# Side-chain recognition between a minibinder and Pathogenicity locus

Target, Pathogenicity locus: MGELQKIPGVGKATEKSLIMLGYTTIKSLKDANPAQMYEKECLMRGQHIDRCQLYVYRCAVYFASTENPEPEKLKWWYWKD

Starting minibinder: GPYRSLYGYEITEKDEEEAQSIVEEAEREGLKSRRALRRLIRAYRRGDVKLLRRVIEVLHEKYGVPLPFKDQSAKMLREYIAEEIKEIASQ

Predicted starting complex, target first:
């Protein structure tokens, strides 16, 4: 199981997506923009992806950027619009 | 089974019927969901990720809840289902 799957809500499919977007480590997500990640993935896949993936990316960037993350914010559905 | 998941895997008739039954039970409870949540906890404890995914798909089809990638853990799926049922109840 790779490093990225340590991120809450990130399994094998999302790990593959992150690698495709150019993110191979948790540290590499620290300055990433979740909206741009989501938009780029939709463009690269040629289809609309459910907004859940945007919420997962918001959660992942928060996790990578926060030394002592709040448990409630590690639930990706916290990041819904 | 005759059913195909929105995730593209085969759904057994048993899983389809059980997922529909769980959602219908939540609806009969006025979405207070006491009995439905116990069934979801049991599914989680036995690691029945396919059933939990199907429950989310039923909620997506009926209520338009966001549909996550299939790679979510059983723990995350159970917690997400419980939250979405609660949100539907508040509408």
């Amino acid at each position: 199981m790779g490093e990225l799957q340590k991120i809450p809500g990130v399994g094998k499919a999302t790990e593959k997506s992150l690698i495709m977007l150019g993110y191979t480590t948790i540290k590499s997500l620290k300055d990433a923009n979740p909206a741009q990640m989501y938009e780029k993935e939709c463009l690269m896949r040629g289809q609309h992806i459910d907004r859940c993936q945007l919420y997962v990316y918001r959660c992942a960037v928060y996790f990578a950027s926060t030394e002592n993350p709040e448990p409630e914010k590690l639930k990706w559905w916290y990041w819904k619009d | 089974g005759p059913y195909r998941s929105l995730y593209g895997y085969e759904i057994t008739e048993k899983d389809e019927e059980e997922a529909q039954s769980i959602v219908e039970e939540a609806e009969r409870e006025g979405l207070k969901s006491r009995r439905a949540l116990r069934r979801l906890i049991r599914a989680y404890r036995r690691g029945d990720v396919k059933l939990l995914r199907r429950v989310i798909e039923v909620l997506h089809e009926k209520y338009g809840v966001p549909l996550p990638f299939k790679d979510q853990s059983a723990k995350m799926l159970r917690e997400y289902i419980a939250e979405e049922i609660k949100e539907i109840a508040s509408q």

All structures and binding effects described here were predicted by computation, and none was measured in a laboratory.

## The binder's loop and helix 4

The first design changed D to E at position 71, in the binder's loop, and E to N at position 83, in helix 4. D71 had hydrogen-bonded to the backbone of target G11, K12, A13 and T14, while E83 had rested against target W77. The design ranked lower, and the starting sequence remained the parent. No reliable binding arrangement emerged. The longer glutamate may have overshot a backbone site suited to aspartate, although either substitution could have been responsible.

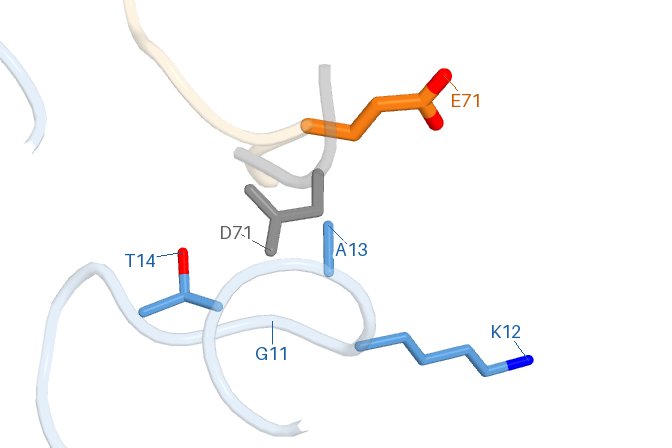
D to E at binder position 71 beside target G11, K12, A13 and T14, with the old side chain gray, the new one orange and target residues blue. The close-ups each come from a single predicted structure, whose polar contacts are dashed; the text follows the consensus of the predictions, so the two can differ.

The next design changed E to D at position 83 and E to M at position 84. The first glutamate had touched target W77, and the second had formed a salt bridge with target K80. Predicted binding was improved, and this design became the parent. Binder D83 kept the W77 contact and added a hydrogen bond to it, along with a salt bridge to target K75, despite lying near the negative charge of target E72. Binder M84 lay against target W77 and K80. These gains apparently outweighed the loop's loss of contacts with target D50 and C52.

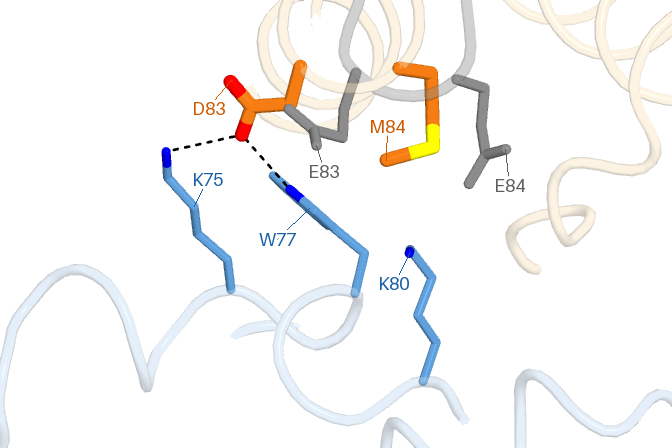
E to D at binder position 83 and E to M at position 84, with target K75, W77 and K80.

Y to W at position 80 was then paired with E to R at position 87. The tyrosine had contacted target W76 and W77, and the glutamate had made a salt bridge with target K80. Predicted affinity was much lower, and the binder could not be placed with confidence. The larger ring may have crowded the target's tryptophans, or arginine may have repelled its lysine.

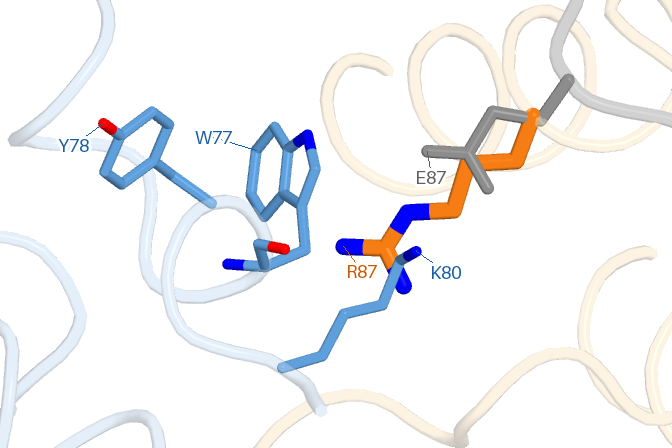
E to R at binder position 87, with target W77, Y78 and K80.

## Around target C52 and K80

Another design changed P to D at position 66, in the loop, and M to L at position 76, in helix 4. In the parent, the proline had touched target W76 and K80, and the methionine target W77. The pair was computed to be favorable, and both were carried forward. Binder D66 contacted target C52 and formed a salt bridge with target K80, while binder L76 stayed against W77. Binder M84 and E87 lost their contacts with that lysine. The loop may have offered it a better charge partner, but neither substitution was tested alone.

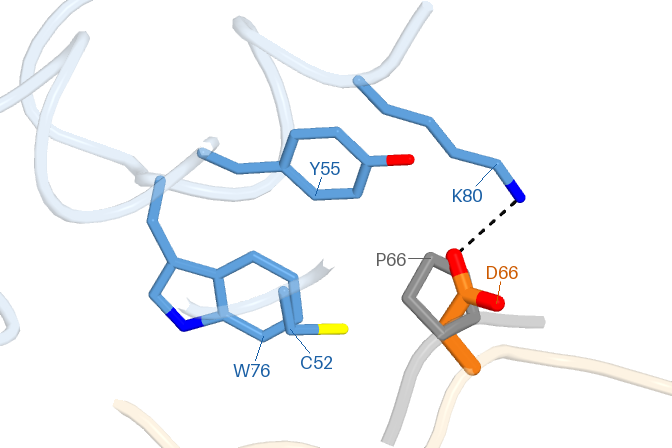
P to D at binder position 66, with target C52, Y55, W76 and K80.

D to N at position 66 and D to E at position 83 replaced the salt-bridge partners of target K80 and K75, respectively. Predicted binding was sharply reduced, so the parent was kept. Binder N66 and the backbone of binder L67 hydrogen-bonded to target D50, and binder F69 gained contact with target I49, but binder E83 merely touched target W77. Losing both salt bridges probably cost more than the new contacts supplied. Glutamate preserved the charge at position 83, suggesting that length also mattered there.

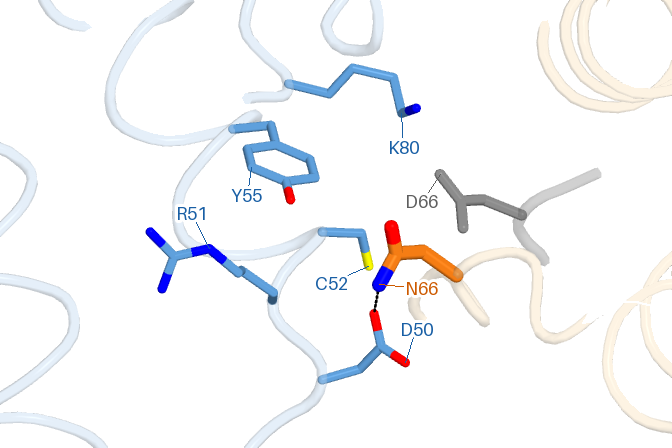
D to N at binder position 66, with target D50, R51, C52, Y55 and K80.

## The target's tryptophan pair and the surface near V56

E to Y at position 79 came together with Y to G at position 80. Both original residues had leaned on target W77, and the tyrosine also on target W76. The design ranked far lower and gave no dependable model of the complex. Glycine removed an aromatic surface and may have destabilized helix 4, losses that a neighboring tyrosine apparently could not offset.

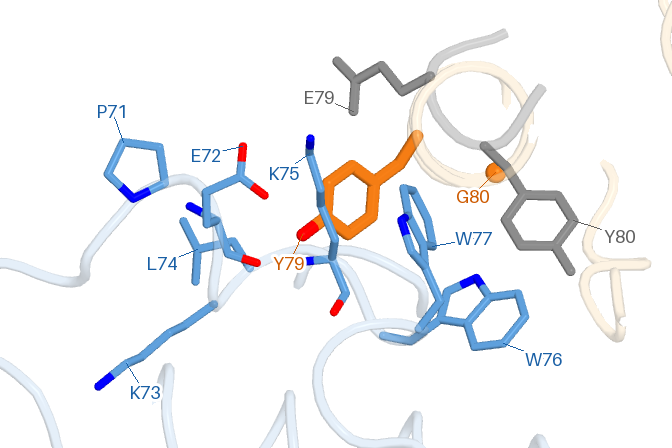
E to Y at binder position 79 and Y to G at position 80, with target residues P71 through W77.

The same contacts with the target's tryptophans were involved in E to Q at position 79 and Y to I at position 80. These substitutions were predicted to weaken binding greatly, and the binder's placement was uncertain. Isoleucine is hydrophobic, but its branched shape may have been a poor replacement for a flat ring.

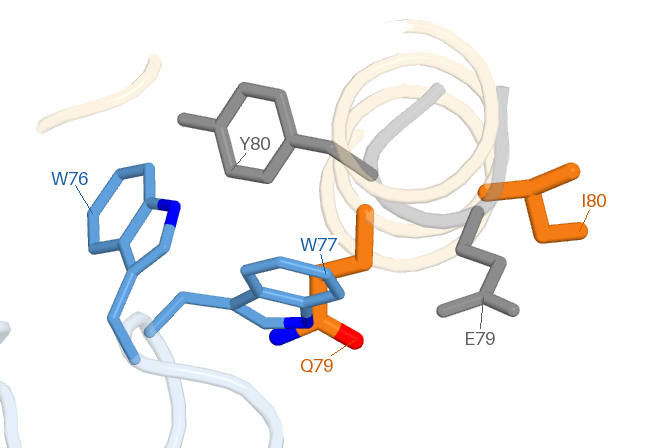
E to Q at binder position 79 and Y to I at position 80, with target W76 and W77.

The following design changed F to L at position 69 and L back to M at position 76. The phenylalanine had only grazed target A13, T14 and Q53, and the leucine had touched target W77. Predicted affinity was much higher, making this the new parent. Binder L69 settled against target D50, C52, Q53 and V56, while binder M76 reached target P8, W76 and W77. Leucine plausibly fitted where the rigid ring did not, and flexible methionine covered more surface. Their separate contributions remained unknown.

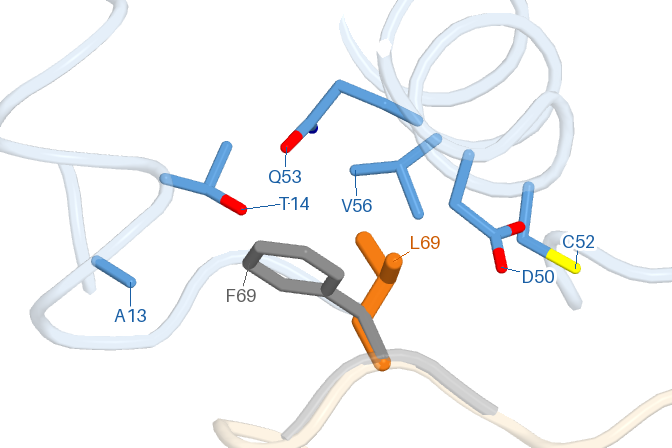
F to L at binder position 69, with target A13, T14, D50, C52, Q53 and V56.

Next came Y to F at position 80 and D to M at position 83. The tyrosine had lain against both target tryptophans, and the aspartate had bonded with target K75 and W77. The combination was computed to be strongly unfavorable, with no trustworthy bound structure. Methionine could not reproduce the aspartate's salt bridge, a likely cost, though loss of the tyrosine hydroxyl may also have mattered.

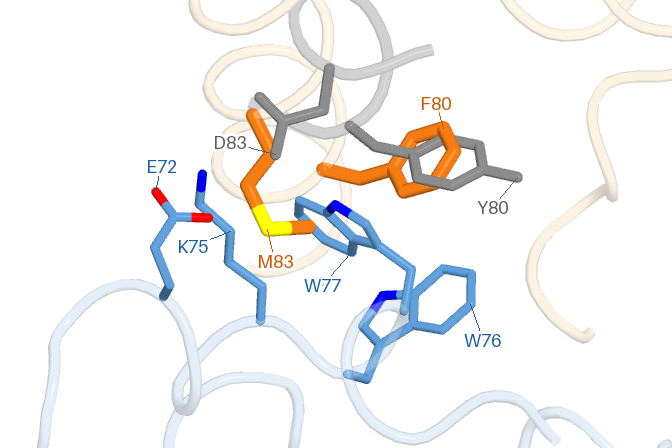
Y to F at binder position 80 and D to M at position 83, with target E72, K75, W76 and W77.

L to Y at position 69 was combined with M to Y at position 76. The leucine had covered the patch around target C52 and V56, and the methionine had spanned target P8, W76 and W77. Predicted binding was greatly reduced. New contacts could not be assigned reliably, but one or both rings may have been too bulky for sites that accommodated aliphatic chains.

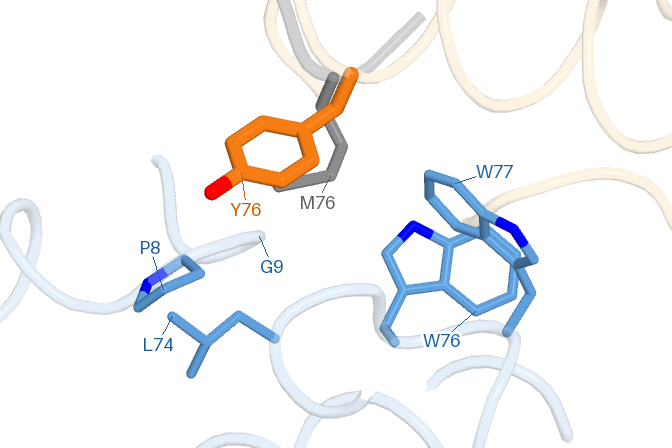
M to Y at binder position 76, with target P8, G9, L74, W76 and W77.

## Loop contacts around target G9, C52 and W76

One design changed D to E at position 15, in helix 1, and Q to E at position 72, in the loop. Binder D15 had made no consistent target contact, whereas binder Q72 had hydrogen-bonded to target W76 and the backbone of target G9. It ranked far below the parent, without a well-defined complex. Glutamine can both donate and accept hydrogen bonds, so losing its donor and adding a charge was the likelier cause.

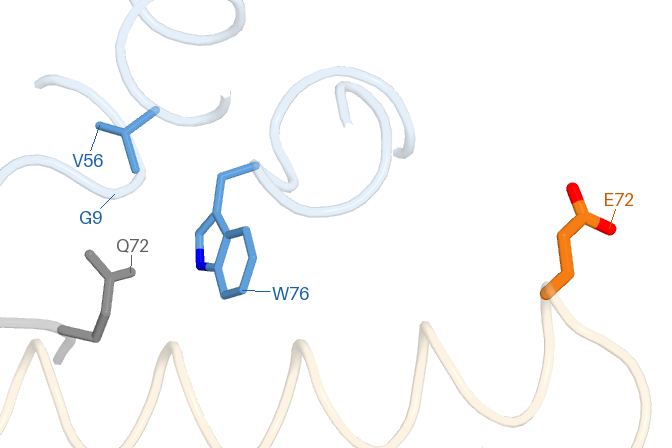
Q to E at binder position 72, with target G9, V56 and W76.

L to D at position 69 and M to D at position 84 replaced the leucine against target D50, C52, Q53 and V56 and the methionine against target W77. Predicted affinity fell steeply, and the binding geometry was unresolved. Short, charged side chains probably sacrificed nonpolar packing, and binder D69 may also have been repelled by target D50.

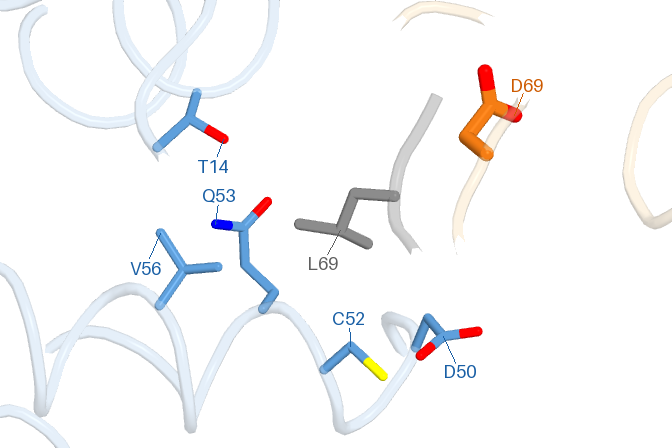
L to D at binder position 69, with target T14, D50, C52, Q53 and V56.

Q to Y at position 72 accompanied D to T at position 83. The glutamine had linked target G9 and W76, and the aspartate target K75 and W77. The pair was predicted to weaken binding markedly, and no convincing placement was found. Tyrosine probably could not match the amide's geometry, while threonine lacked the charge for a salt bridge.

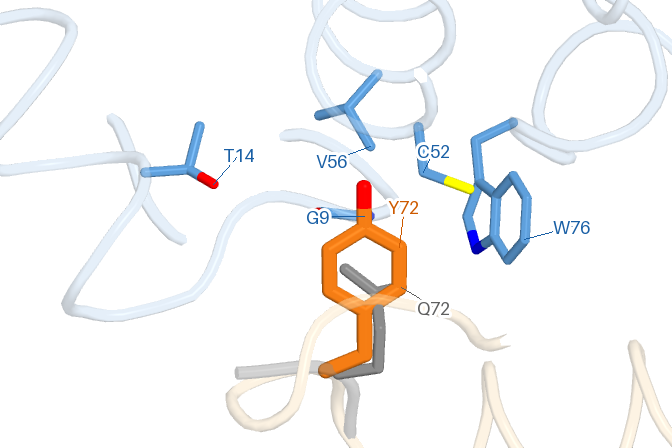
Q to Y at binder position 72, with target G9, T14, C52, V56 and W76.

D back to P at position 66 was tried with Q to M at position 72. The aspartate had paired with target K80, and the glutamine with target G9 and W76. This design ranked much lower, and its interface was uncertain. Proline had been compatible with a defined interface earlier, which cast suspicion on the missing amide, although the lost salt bridge could have contributed.

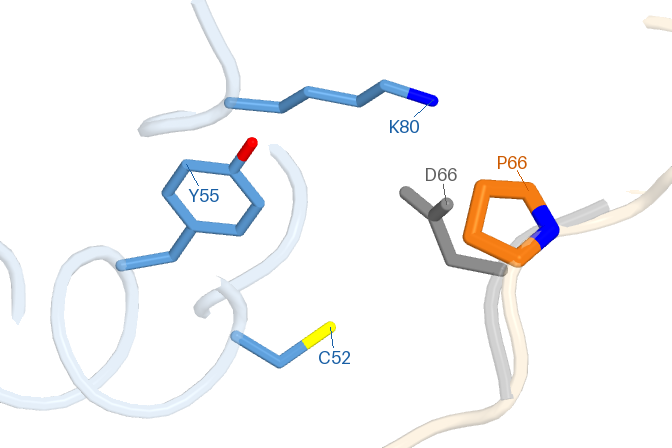
D to P at binder position 66, with target C52, Y55 and K80.

Q to A at position 72 removed the side chain bonded to target G9 and W76, while A to L at position 82 altered a helix 4 residue with no lasting target contact. The result was computed to be highly unfavorable, with no secure orientation on the target. This again implicated the glutamine, though an indirect effect of the leucine was not excluded.

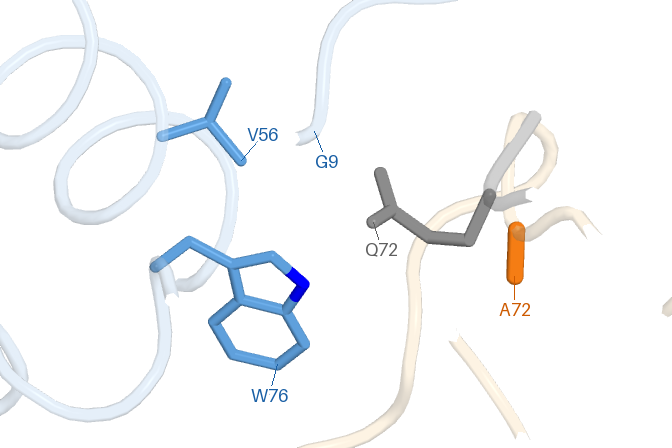
Q to A at binder position 72, with target G9, V56 and W76.

Q to A at position 72 was also paired with L to S at position 69, affecting both those hydrogen bonds and the leucine's packing around target C52 and V56. Predicted binding was severely reduced, and the complex could not be modelled reliably. The two small side chains probably left the loop too little surface to hold against the target.

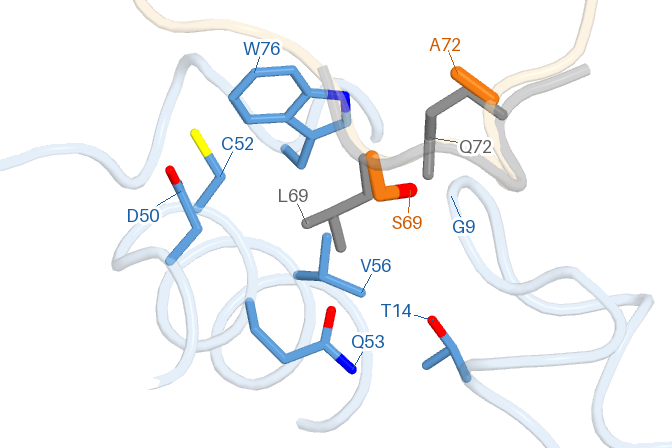
L to S at binder position 69 and Q to A at position 72, with target G9, T14, D50, C52, Q53, V56 and W76.

P to I at position 68 and E to D at position 79 changed residues that had touched target W76 and W77, respectively. Predicted affinity was far lower, with no clear binding mode. The contacts alone did not explain this, though proline may have shaped the loop, and aspartate generally suits helices less well than glutamate.

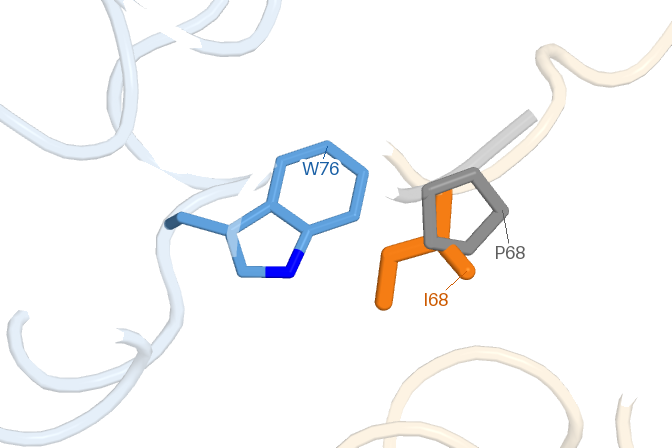
P to I at binder position 68, with target W76.

## The interface as a whole

The best design carried P to D at position 66, F to L at position 69, E to D at position 83 and E to M at position 84, with methionine restored at position 76. It ranked far higher than the start, and its interface was predicted with confidence.

Its sequence: GPYRSLYGYEITEKDEEEAQSIVEEAEREGLKSRRALRRLIRAYRRGDVKLLRRVIEVLHEKYGVDLPLKDQSAKMLREYIADMIKEIASQ

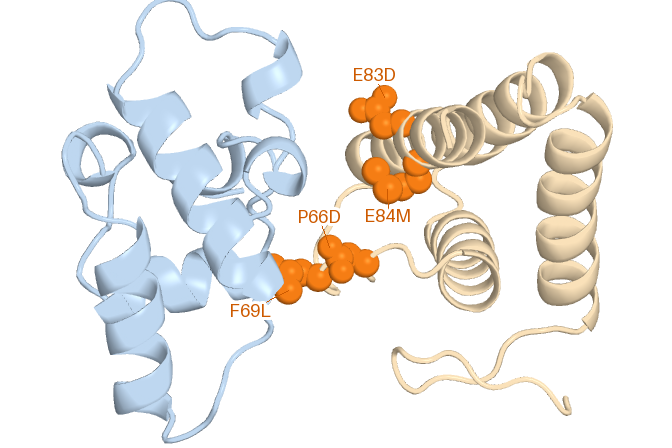
The whole final complex, with the target pale blue, the binder pale orange and side chains that differ from the start as orange spheres.

In the binder's loop, the predictions favored aspartate at 71 for the target backbone around G11 to T14, and glutamine at 72 for hydrogen bonds to target G9 and W76. They also favored leucine at 69 against target C52 and V56, proline at 68 against target W76, and aspartate at 66 beside target K80. On helix 4, the preferred set was binder M76, E79, Y80 and M84 around the target's tryptophans, with a short acidic side chain at 83 joining target K75 and W77.

Because substitutions came in pairs, these individual preferences remained inferences. The predictions argued against lengthening the aspartates at binder positions 71 and 83, removing the charge at 66 or 83, replacing Q72 or Y80, placing an aromatic ring at 69 or 76, and putting a small polar or charged residue at 69.